User: The target is phloem sap 13 kDa protein 1, from Petrosaviidae.

Target sequence: MGSFFSSLVTPPPAGDDPNSAVVAAHSKATYDQQWEAAKSSGKLLVIDFSASWCGPCRFIEPAFKEMASRFTDVVFVKIDVDELADVAKTWKVEAMPTFVLAKGGKEVSRVVGAKKDELERKISMYISS

Starting antibody Fv, with heavy (HC) and light (LC) chains each numbered sequentially: VH: QVQLQESGPGLVKPSETLSLTCTVSGFSIDQNTWHWVRQAPGKGLEWLGVIYAGQFPDYNTPFTSRLTISVDTSKNQFSLKLSSVTAADTAVYYCARINIISSGHWGQGTLVTVSS VL: EIVLTQSPDFQSVTPKEKVTITCRASQSVKKHLHWYQQKPDQSPKLLIKHASTLESGIPSRFSGSGSGTDFTLTINSLEAEDAATYYCQQYKSPVWTFGQGTKLEIK

Predicted structure:
């Protein structure tokens, strides 16, 4: 019957948790693709700025993955600040973890610190706005 | 302008608790990552620990039972408490903002002597 | 604990010479290594981030290289003001460690 257009959201890069809906952006190109896809679709984008050496980042990671599996209409992206320092600098990330919530091509909120209940509350708030 | 300044007693008796405060201007305590580093006279640098965005501290292994790092958001300060001190804890203590993304900032350091 | 061993412990140097300091990690730290300069009676100053990235305001005569377990700080044309103690520091693990230091003095 002919071809279908696939989803605007690209699949996660190889080498990441295959059971996770979180896109680990290891390059600026991957980050740009996710940014533009979320912007054009009007979906909320949640960017997790973290580092492998950051204890609180490891603490909240299971909750972030769980939220990504449950909020399927939200784009979840993870950035390692050691890999994409320029992106982290652009967003003025000063502590880890930092979660930036963006919609329509602009930041609508952020959560600084491993505050899983606050993060979930803000995600719920900005899905409907 | 960002400034970090250590304060506290310069002399602490053995077995007591060493308590220092770092007062920060130019950045919010609960929006940044903060470190304590010390240096015994004539010796190298020793990392003590970090507190991330006013939450979960990580401590250097020898200090996990004696060290507490905490924040006071209302005063824009973070603090170090090191219990059960001995002469080996005599050092210059530095507070620092060590940021891998932007420039780092260090306090001037304060000497704490542990002596009876 | 990841142990960092610097070499040499001490070096007497002449201005305009090229100076090389090494740092060897007991296990791979990938590129998670910083270099600091500390002058007498001063706080440490960050020179090189993430093995090779020059910190803002640091003269270009300083450079860093390496990955894994072997790292090098190079001063390409030593100036008198570079007399200091230099430390490497790893941040690969949640528990950070410093090397023992390398002291440079001017002849």
């Amino acid at each position: 019957m002919g071809s279908f257009f696939s989803s605007l959201v690209t699949p996660p890069p190889a080498g990441d948790d295959p059971n996770s809906a979180v896109v680990a952006a290891h390059s600026k190109a991957t980050y740009d693709q996710q940014w533009e896809a979320a912007k054009s679709s009007g979906k909320l984008l949640v960017i997790d700025f973290s580092a492998s050496w950051c204890g609180p980042c490891r603490f909240i990671e299971p909750a972030f993955k769980e939220m990504a599996s449950r909020f399927t209409d939200v784009v979840f992206v993870k950035i390692d600040v050691d890999e994409l320092a320029d992106v982290a600098k652009t967003w003025k990330v000063e502590a880890m973890p930092t979660f930036v919530l963006a919609k329509g091509g602009k930041e609508v909120s952020r959560v600084v610190g491993a505050k899983k209940d606050e993060l979930e509350r803000k995600i719920s708030m900005y899905i409907s706005s | 302008q960002v400034q970090l300044q250590e304060s506290g007693p310069g002399l602490v008796k053995p077995s007591e608790t060493l308590s220092l405060t770092c007062t920060v201007s130019g950045f919010s305590i609960d929006q940044n990552t903060w470190h304590w580093v010390r240096q015994a006279p004539g010796k190298g640098l020793e990392w003590l620990g970090v507190i991330y965005a006013g939450q979960f501290p990580d401590y250097n292994t020898p200090f996990t039972s004696r060290l507490t790092i905490s924040v006071d958001t209302s005063k824009n300060q973070f603090s170090l408490k090191l219990s059960s001190v001995t002469a080996a804890d005599t050092a210059v203590y530095y507070c620092a903002r060590i940021n891998i993304i932007s420039s780092g900032h260090w306090g001037q350091g304060t000497l704490v002597t542990v002596s009876s | 604990e990841i142990v960092l061993t610097q070499s040499p412990d001490f070096q007497s140097v002449t201005p305009k010479e090229k100076v090389t300091i090494t740092c060897r990690a007991s296990q791979s730290v990938k590129k998670h290594l910083h270099w600091y300069q500390q002058k007498p009676d001063q706080s440490p100053k960050l020179l090189i981030k993430h093995a090779s990235t020059l910190e803002s305001g640091i003269p270009s005569r300083f450079s860093g290289s390496g990955s894994g377990t072997d790292f090098t700080l190079t001063i390409n044309s030593l100036e008198a003001e570079d007399a200091a103690t230099y430390y490497c520091q790893q941040y690969k693990s949640p528990v950070w460690t410093f090397g023992q230091g390398t002291k440079l003095e001017i002849k």

Model: Every structure and binding outcome here is predicted rather than measured.

User: Give me a call on HC T33E with LC H32L: keep, cut, or indifferent?

Model: Cut; predicted binding worsens. HC Thr33 grazes target Glu94, Ala95 and Met96, while LC His32 hydrogen-bonds to target Asp82. The variant has no reliable pose, but leucine cannot make that bond, and glutamate may repel target Glu94.

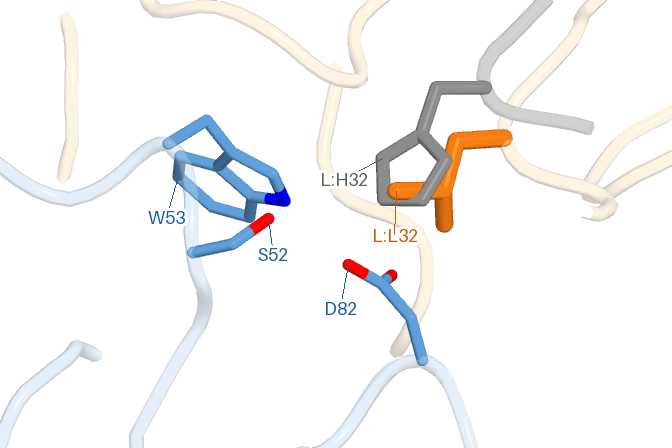
LC H32L is shown with target Ser52, Trp53 and Asp82, the old side chain gray, the new orange and the target blue. These views use one predicted model apiece and draw its polar contacts as dashes; the description keeps to bonds found in a majority of the models.

User: Give a verdict on HC T33Y with HC Q55D: tighter, looser, or same binding?

Model: Much looser, by prediction. HC Thr33 and Gln55 make only light contact, the latter with target Gly113 through Lys115. Tyrosine might crowd the interface, but the new pose is too uncertain to tell.

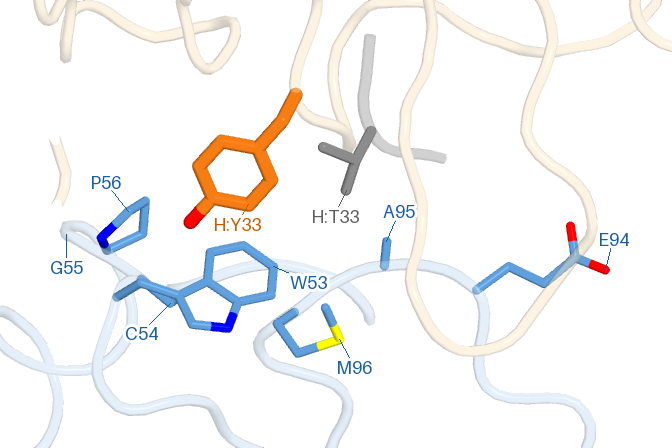
HC T33Y appears with target residues including Trp53, Glu94 and Met96.

User: Would ordering HC A53I with HC I100V give me a better binder than I have now?

Model: No, a worse predicted binder. HC Ile53 presses against target Val112, which alanine only skims, and HC position 100 trades target Val81 for Trp53. Contacts with target Met96 and Trp53 appear elsewhere, but HC Gln31 loses target Val112, perhaps displaced by the bulky isoleucine.

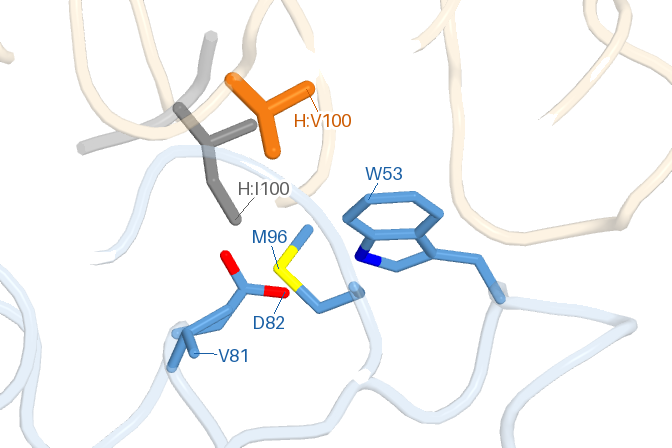
HC I100V appears with target Trp53, Val81, Asp82 and Met96.

User: Keep, cut, or indifferent on HC A53P with HC I100V?

Model: Keep; predicted binding improves greatly, making this the working design. HC Pro53 turns alanine's faint contacts with target Ala95 and Val112 into close packing. HC Val100 again meets target Trp53, HC Ile101 gains target Met96, and HC Gln31 retains its contact.

Only proline versus isoleucine separates this trial from the previous one, so the compact, rigid ring probably suits this nonpolar patch better. The valine's own contribution is not isolated.

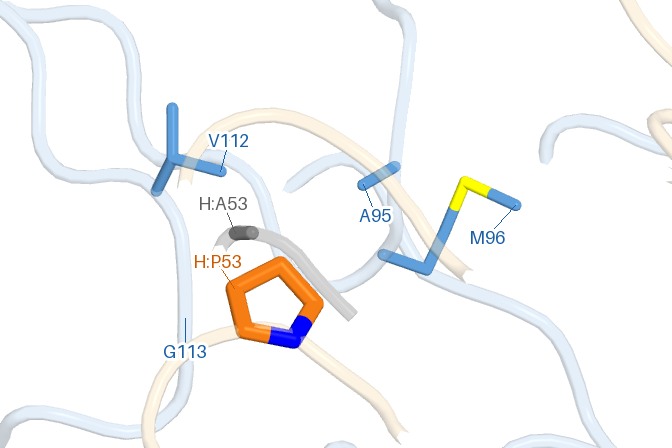
HC A53P appears with target Ala95, Met96, Val112 and Gly113.

User: Is HC N99S with LC K92H tighter, looser, or the same?

Model: Far looser in the prediction. HC Asn99 hydrogen-bonds to the backbone of target Glu94, a bond serine seems too short to make. HC Ile101 also loses target Ala88. LC position 92 just brushes target Trp53 either way.

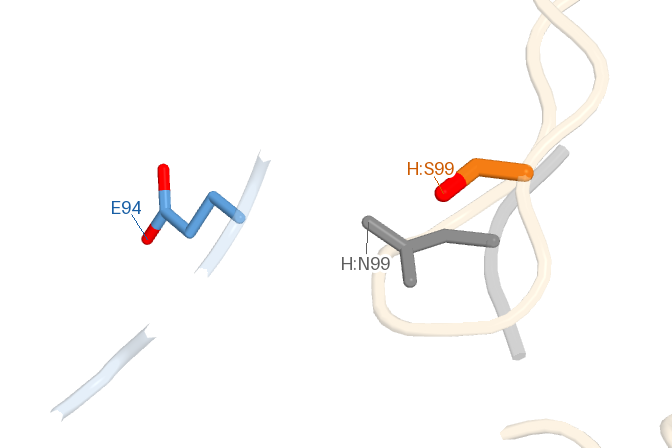
HC N99S is drawn beside target Glu94.

User: Would HC S102G with LC Y91F give me a better binder?

Model: No, a predicted equivalent, so the working design stays. Glycine gives up HC Ser102's hydrogen bond to target Glu94, while phenylalanine preserves LC Tyr91's aromatic packing against target Trp53. A new hydrogen bond from LC His50 to target Asp82 may offset the loss.

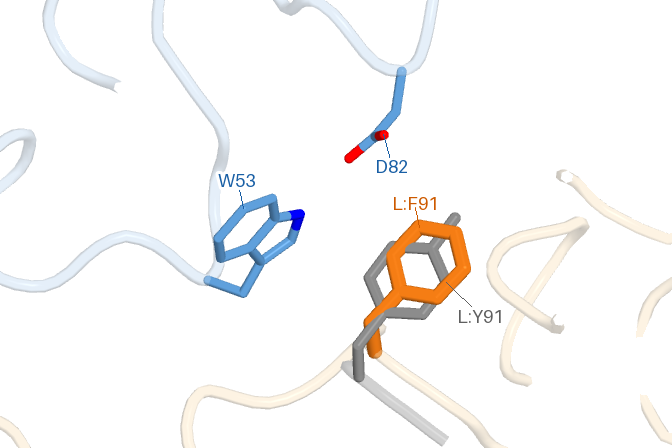
LC Y91F is drawn beside target Trp53 and Asp82.

User: What is your call on HC Y52T with HC R97I?

Model: Cut; computed binding worsens sharply, with no dependable pose. HC Tyr52 lies against target Trp53, Cys54 and Pro56, and HC Arg97 forms a salt bridge with target Glu94. Losing the ring, the charge or both could be responsible.

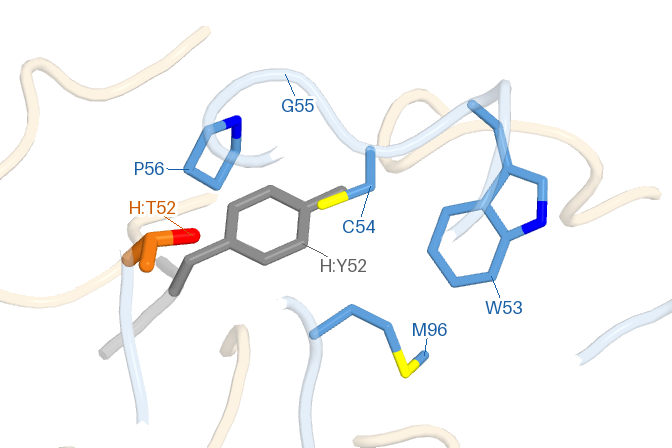
HC Y52T, overlaid on the earlier design's pose, appears with target residues including Trp53, Cys54 and Pro56.

User: And the verdict on HC P53I with HC N99V?

Model: Much looser, as modelled. Neither new residue holds a stable contact, so proline's packing against target Ala95 and Val112 disappears along with asparagine's bond to target Glu94. HC Ile101 also loses target Lys89 and Met96.

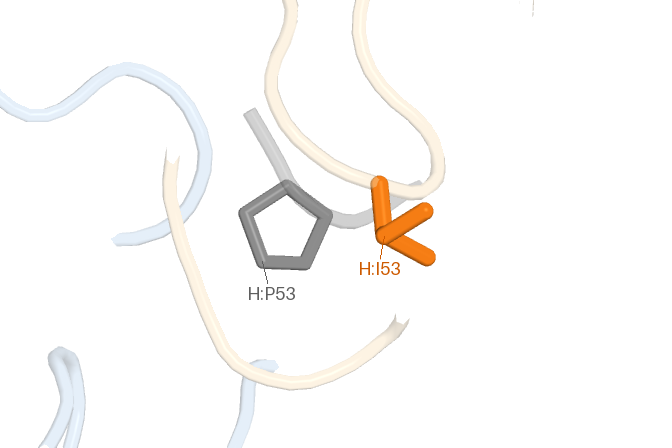
HC P53I is shown with the old binder overlaid on the new pose and no target residue near enough to draw.

User: Would ordering HC Y52R with LC H32A improve on the working design?

Model: No, expect a far worse binder. The swaps remove an aromatic ring from target Trp53, Cys54 and Pro56, and a hydrogen bond from target Asp82. Either loss might matter, though the variant cannot be placed reliably.

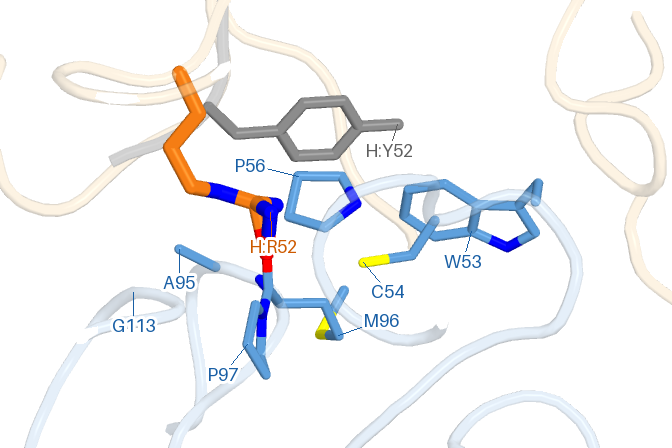
HC Y52R appears with target residues including Trp53, Cys54, Pro56 and Met96.

User: Give me a call on HC R97H with LC S93T.

Model: Cut; predicted binding falls steeply. Histidine, shorter than arginine and mostly neutral, reduces the salt bridge with target Glu94 to a glancing contact. That probably matters more than losing LC Ser93's faint touch on target Trp53.

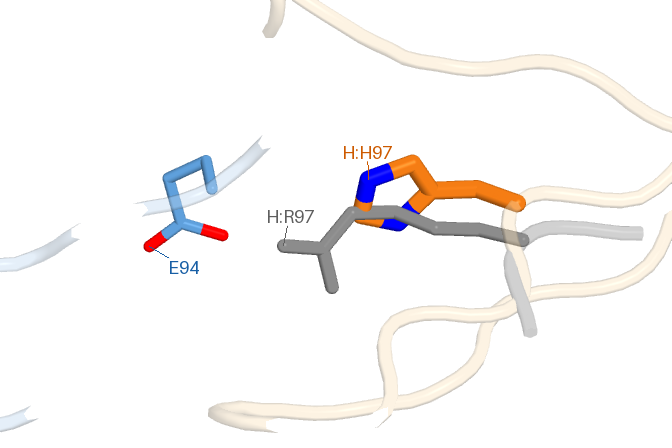
HC R97H is drawn beside target Glu94.

User: Tighter, looser, or the same for HC D58Y with LC H32F?

Model: Far looser, by prediction. HC Asp58 only skims target Gly55, while LC His32 makes a hydrogen bond to target Asp82 that phenylalanine cannot supply. Without a trustworthy pose, what the new rings do is unclear.

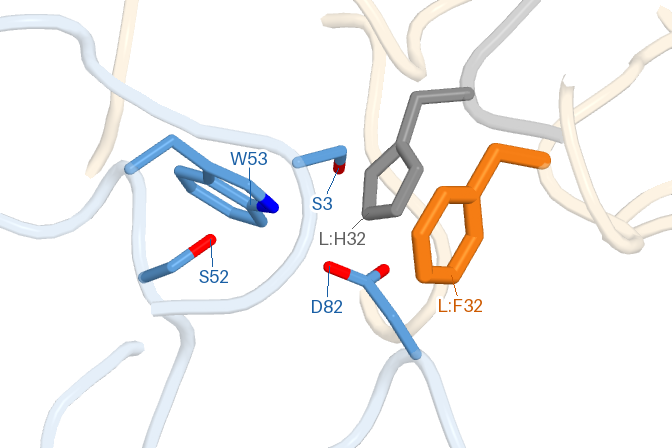
LC H32F appears with target Ser3, Ser52, Trp53 and Asp82.

User: Would HC Q31I with LC H50K be a better binder to order?

Model: No, a much worse one in the model. HC Gln31's packing against target Val112 gives way to isoleucine grazing target Ala95. LC His50 rests against target Asp82, which lysine scarcely reaches despite its complementary charge. The pose shifts, and HC Pro53 loses its packing too.

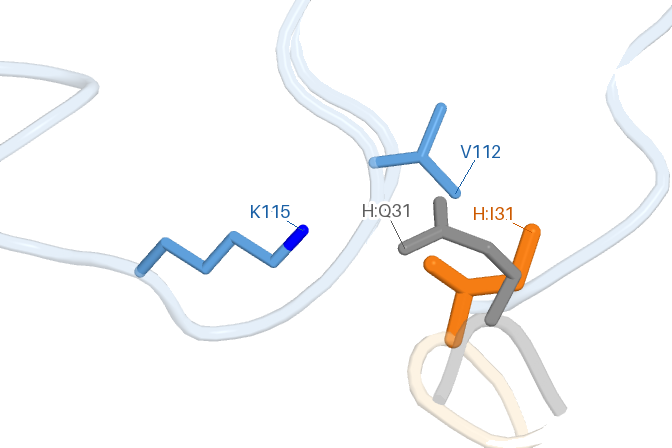
HC Q31I appears with target Val112 and Lys115, the old binder overlaid on the new pose.

User: Keep, cut, or indifferent on HC D58E with LC K92H?

Model: Keep; predicted binding improves, and both swaps join the working design. The longer HC Glu58 brushes target Pro56 as well as Gly55, while LC His92 skims target Trp53 as lysine does. These slight contacts do not explain the gain. LC K92H is tolerated here, which suggests HC N99S drives the loss when those two are paired.

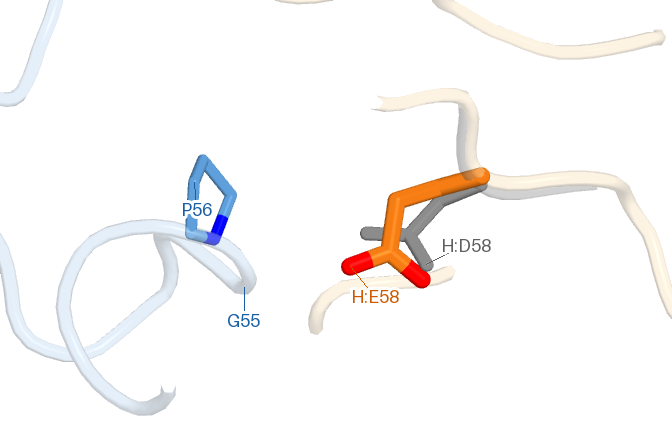
HC D58E is drawn beside target Gly55 and Pro56.

User: Your verdict on HC F56E with LC Y91W?

Model: Much looser, as computed, with no credible pose. HC Phe56 covers target Gly55, Pro56 and Phe59, a nonpolar surface likely to disfavor glutamate. Tryptophan may also be too large for LC Tyr91's place against target Trp53.

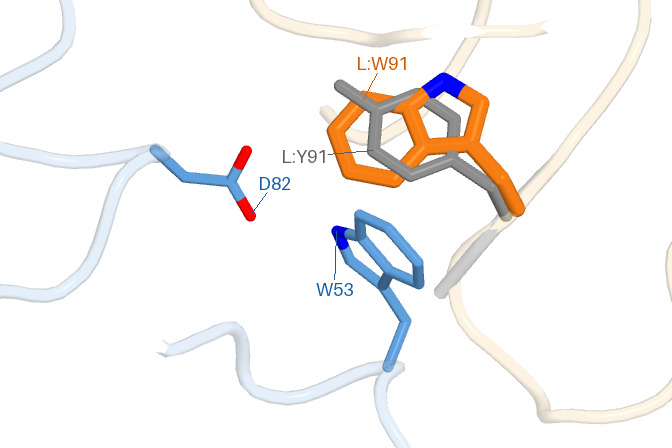
LC Y91W appears with target Trp53 and Asp82.

User: Would HC T33E with LC H32L give me a better binder on the current working design?

Model: No, a far worse predicted binder. HC position 33 moves its light contact from target Ala95 to Trp53. LC Leu32 stays against target Asp82 but loses histidine's hydrogen bond and its packing with target Trp53. The pose shifts, pulling HC Pro53 off its patch, and new hydrogen bonds elsewhere apparently fail to compensate.

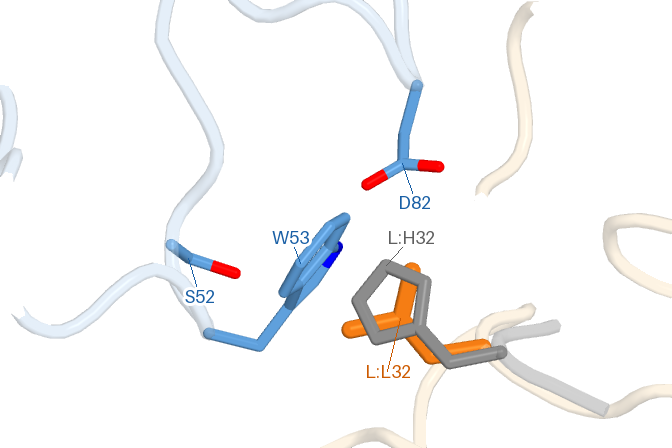
LC H32L appears with target Ser52, Trp53 and Asp82.

User: What is the call on HC N32I with LC H32Y?

Model: Cut; modelled binding worsens greatly. HC Ile32 sits more firmly against target Ala95 than asparagine does. LC Tyr32 keeps histidine's packing but hydrogen-bonds to target Ser52 instead of Asp82. At target Glu94, HC Phe27 gains contact while HC Asn99 loses a hydrogen bond. Extra packing seems a poor substitute for bonds to these acids.

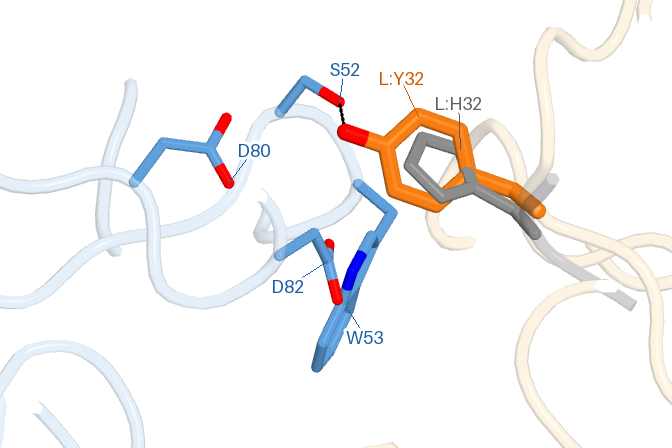
LC H32Y appears with target Ser52, Trp53, Asp80 and Asp82.

User: Is HC Y52V with HC V100L tighter, looser, or the same?

Model: Far looser, by prediction. Valine probably cannot span target Cys54 and Pro56 as HC Tyr52 does, and leucine may fit target Trp53 less well than HC Val100. The pose is too uncertain to confirm either.

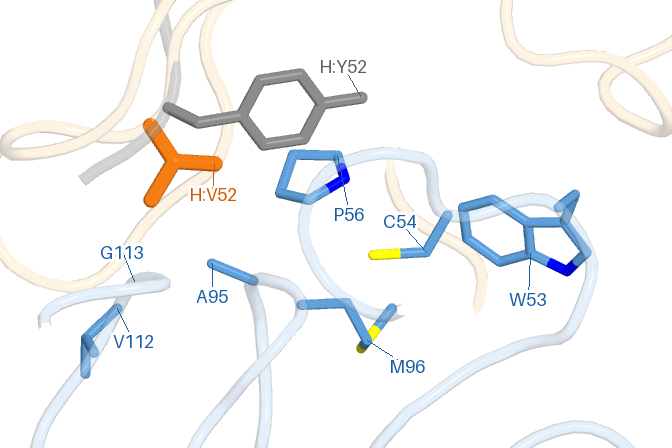
HC Y52V appears with target residues including Trp53, Cys54 and Pro56.

User: Which design is best overall?

Model: The one carrying HC A53P, HC D58E, HC I100V and LC K92H. Its predicted binding is far better than the starting design's, and its interface is modelled with confidence.

Final sequence: VH: QVQLQESGPGLVKPSETLSLTCTVSGFSIDQNTWHWVRQAPGKGLEWLGVIYPGQFPEYNTPFTSRLTISVDTSKNQFSLKLSSVTAADTAVYYCARINVISSGHWGQGTLVTVSS VL: EIVLTQSPDFQSVTPKEKVTITCRASQSVKKHLHWYQQKPDQSPKLLIKHASTLESGIPSRFSGSGSGTDFTLTINSLEAEDAATYYCQQYHSPVWTFGQGTKLEIK

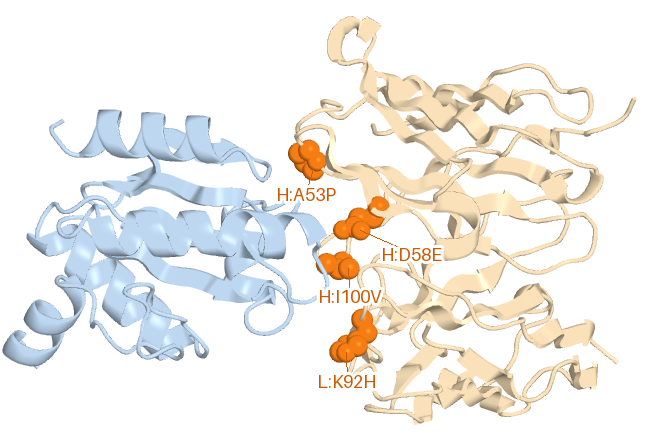
The final complex shows the target in pale blue, the binder in pale orange and the changed side chains as orange spheres.

User: What does this target want from a binder?

Model: The predictions favor polar partners for two target acids. Target Glu94 takes a long cation at HC Arg97 and hydrogen bonds from HC Asn99 and Ser102, though the serine looks dispensable. Target Asp82 pairs with LC His32 and His50.

Around target Trp53 through Phe59, they favor aromatics: HC Tyr52, HC Phe56, LC Trp96 and LC Tyr91, where phenylalanine also appears acceptable. Nonpolar side chains complete the fit, with HC Val100 at target Trp53, HC Ile101 among target Val81, Ala88, Lys89, Val93 and Met96, and compact HC Pro53 joining HC Gln31 at target Val112.

Because the swaps come in pairs, most individual blame is tentative. Still, the predictions favor avoiding isoleucine at HC 53, bulk or negative charge at HC 33, removal of the aromatic rings, and any swap that costs HC Arg97, HC Asn99 or LC His32 its bond to a target acid.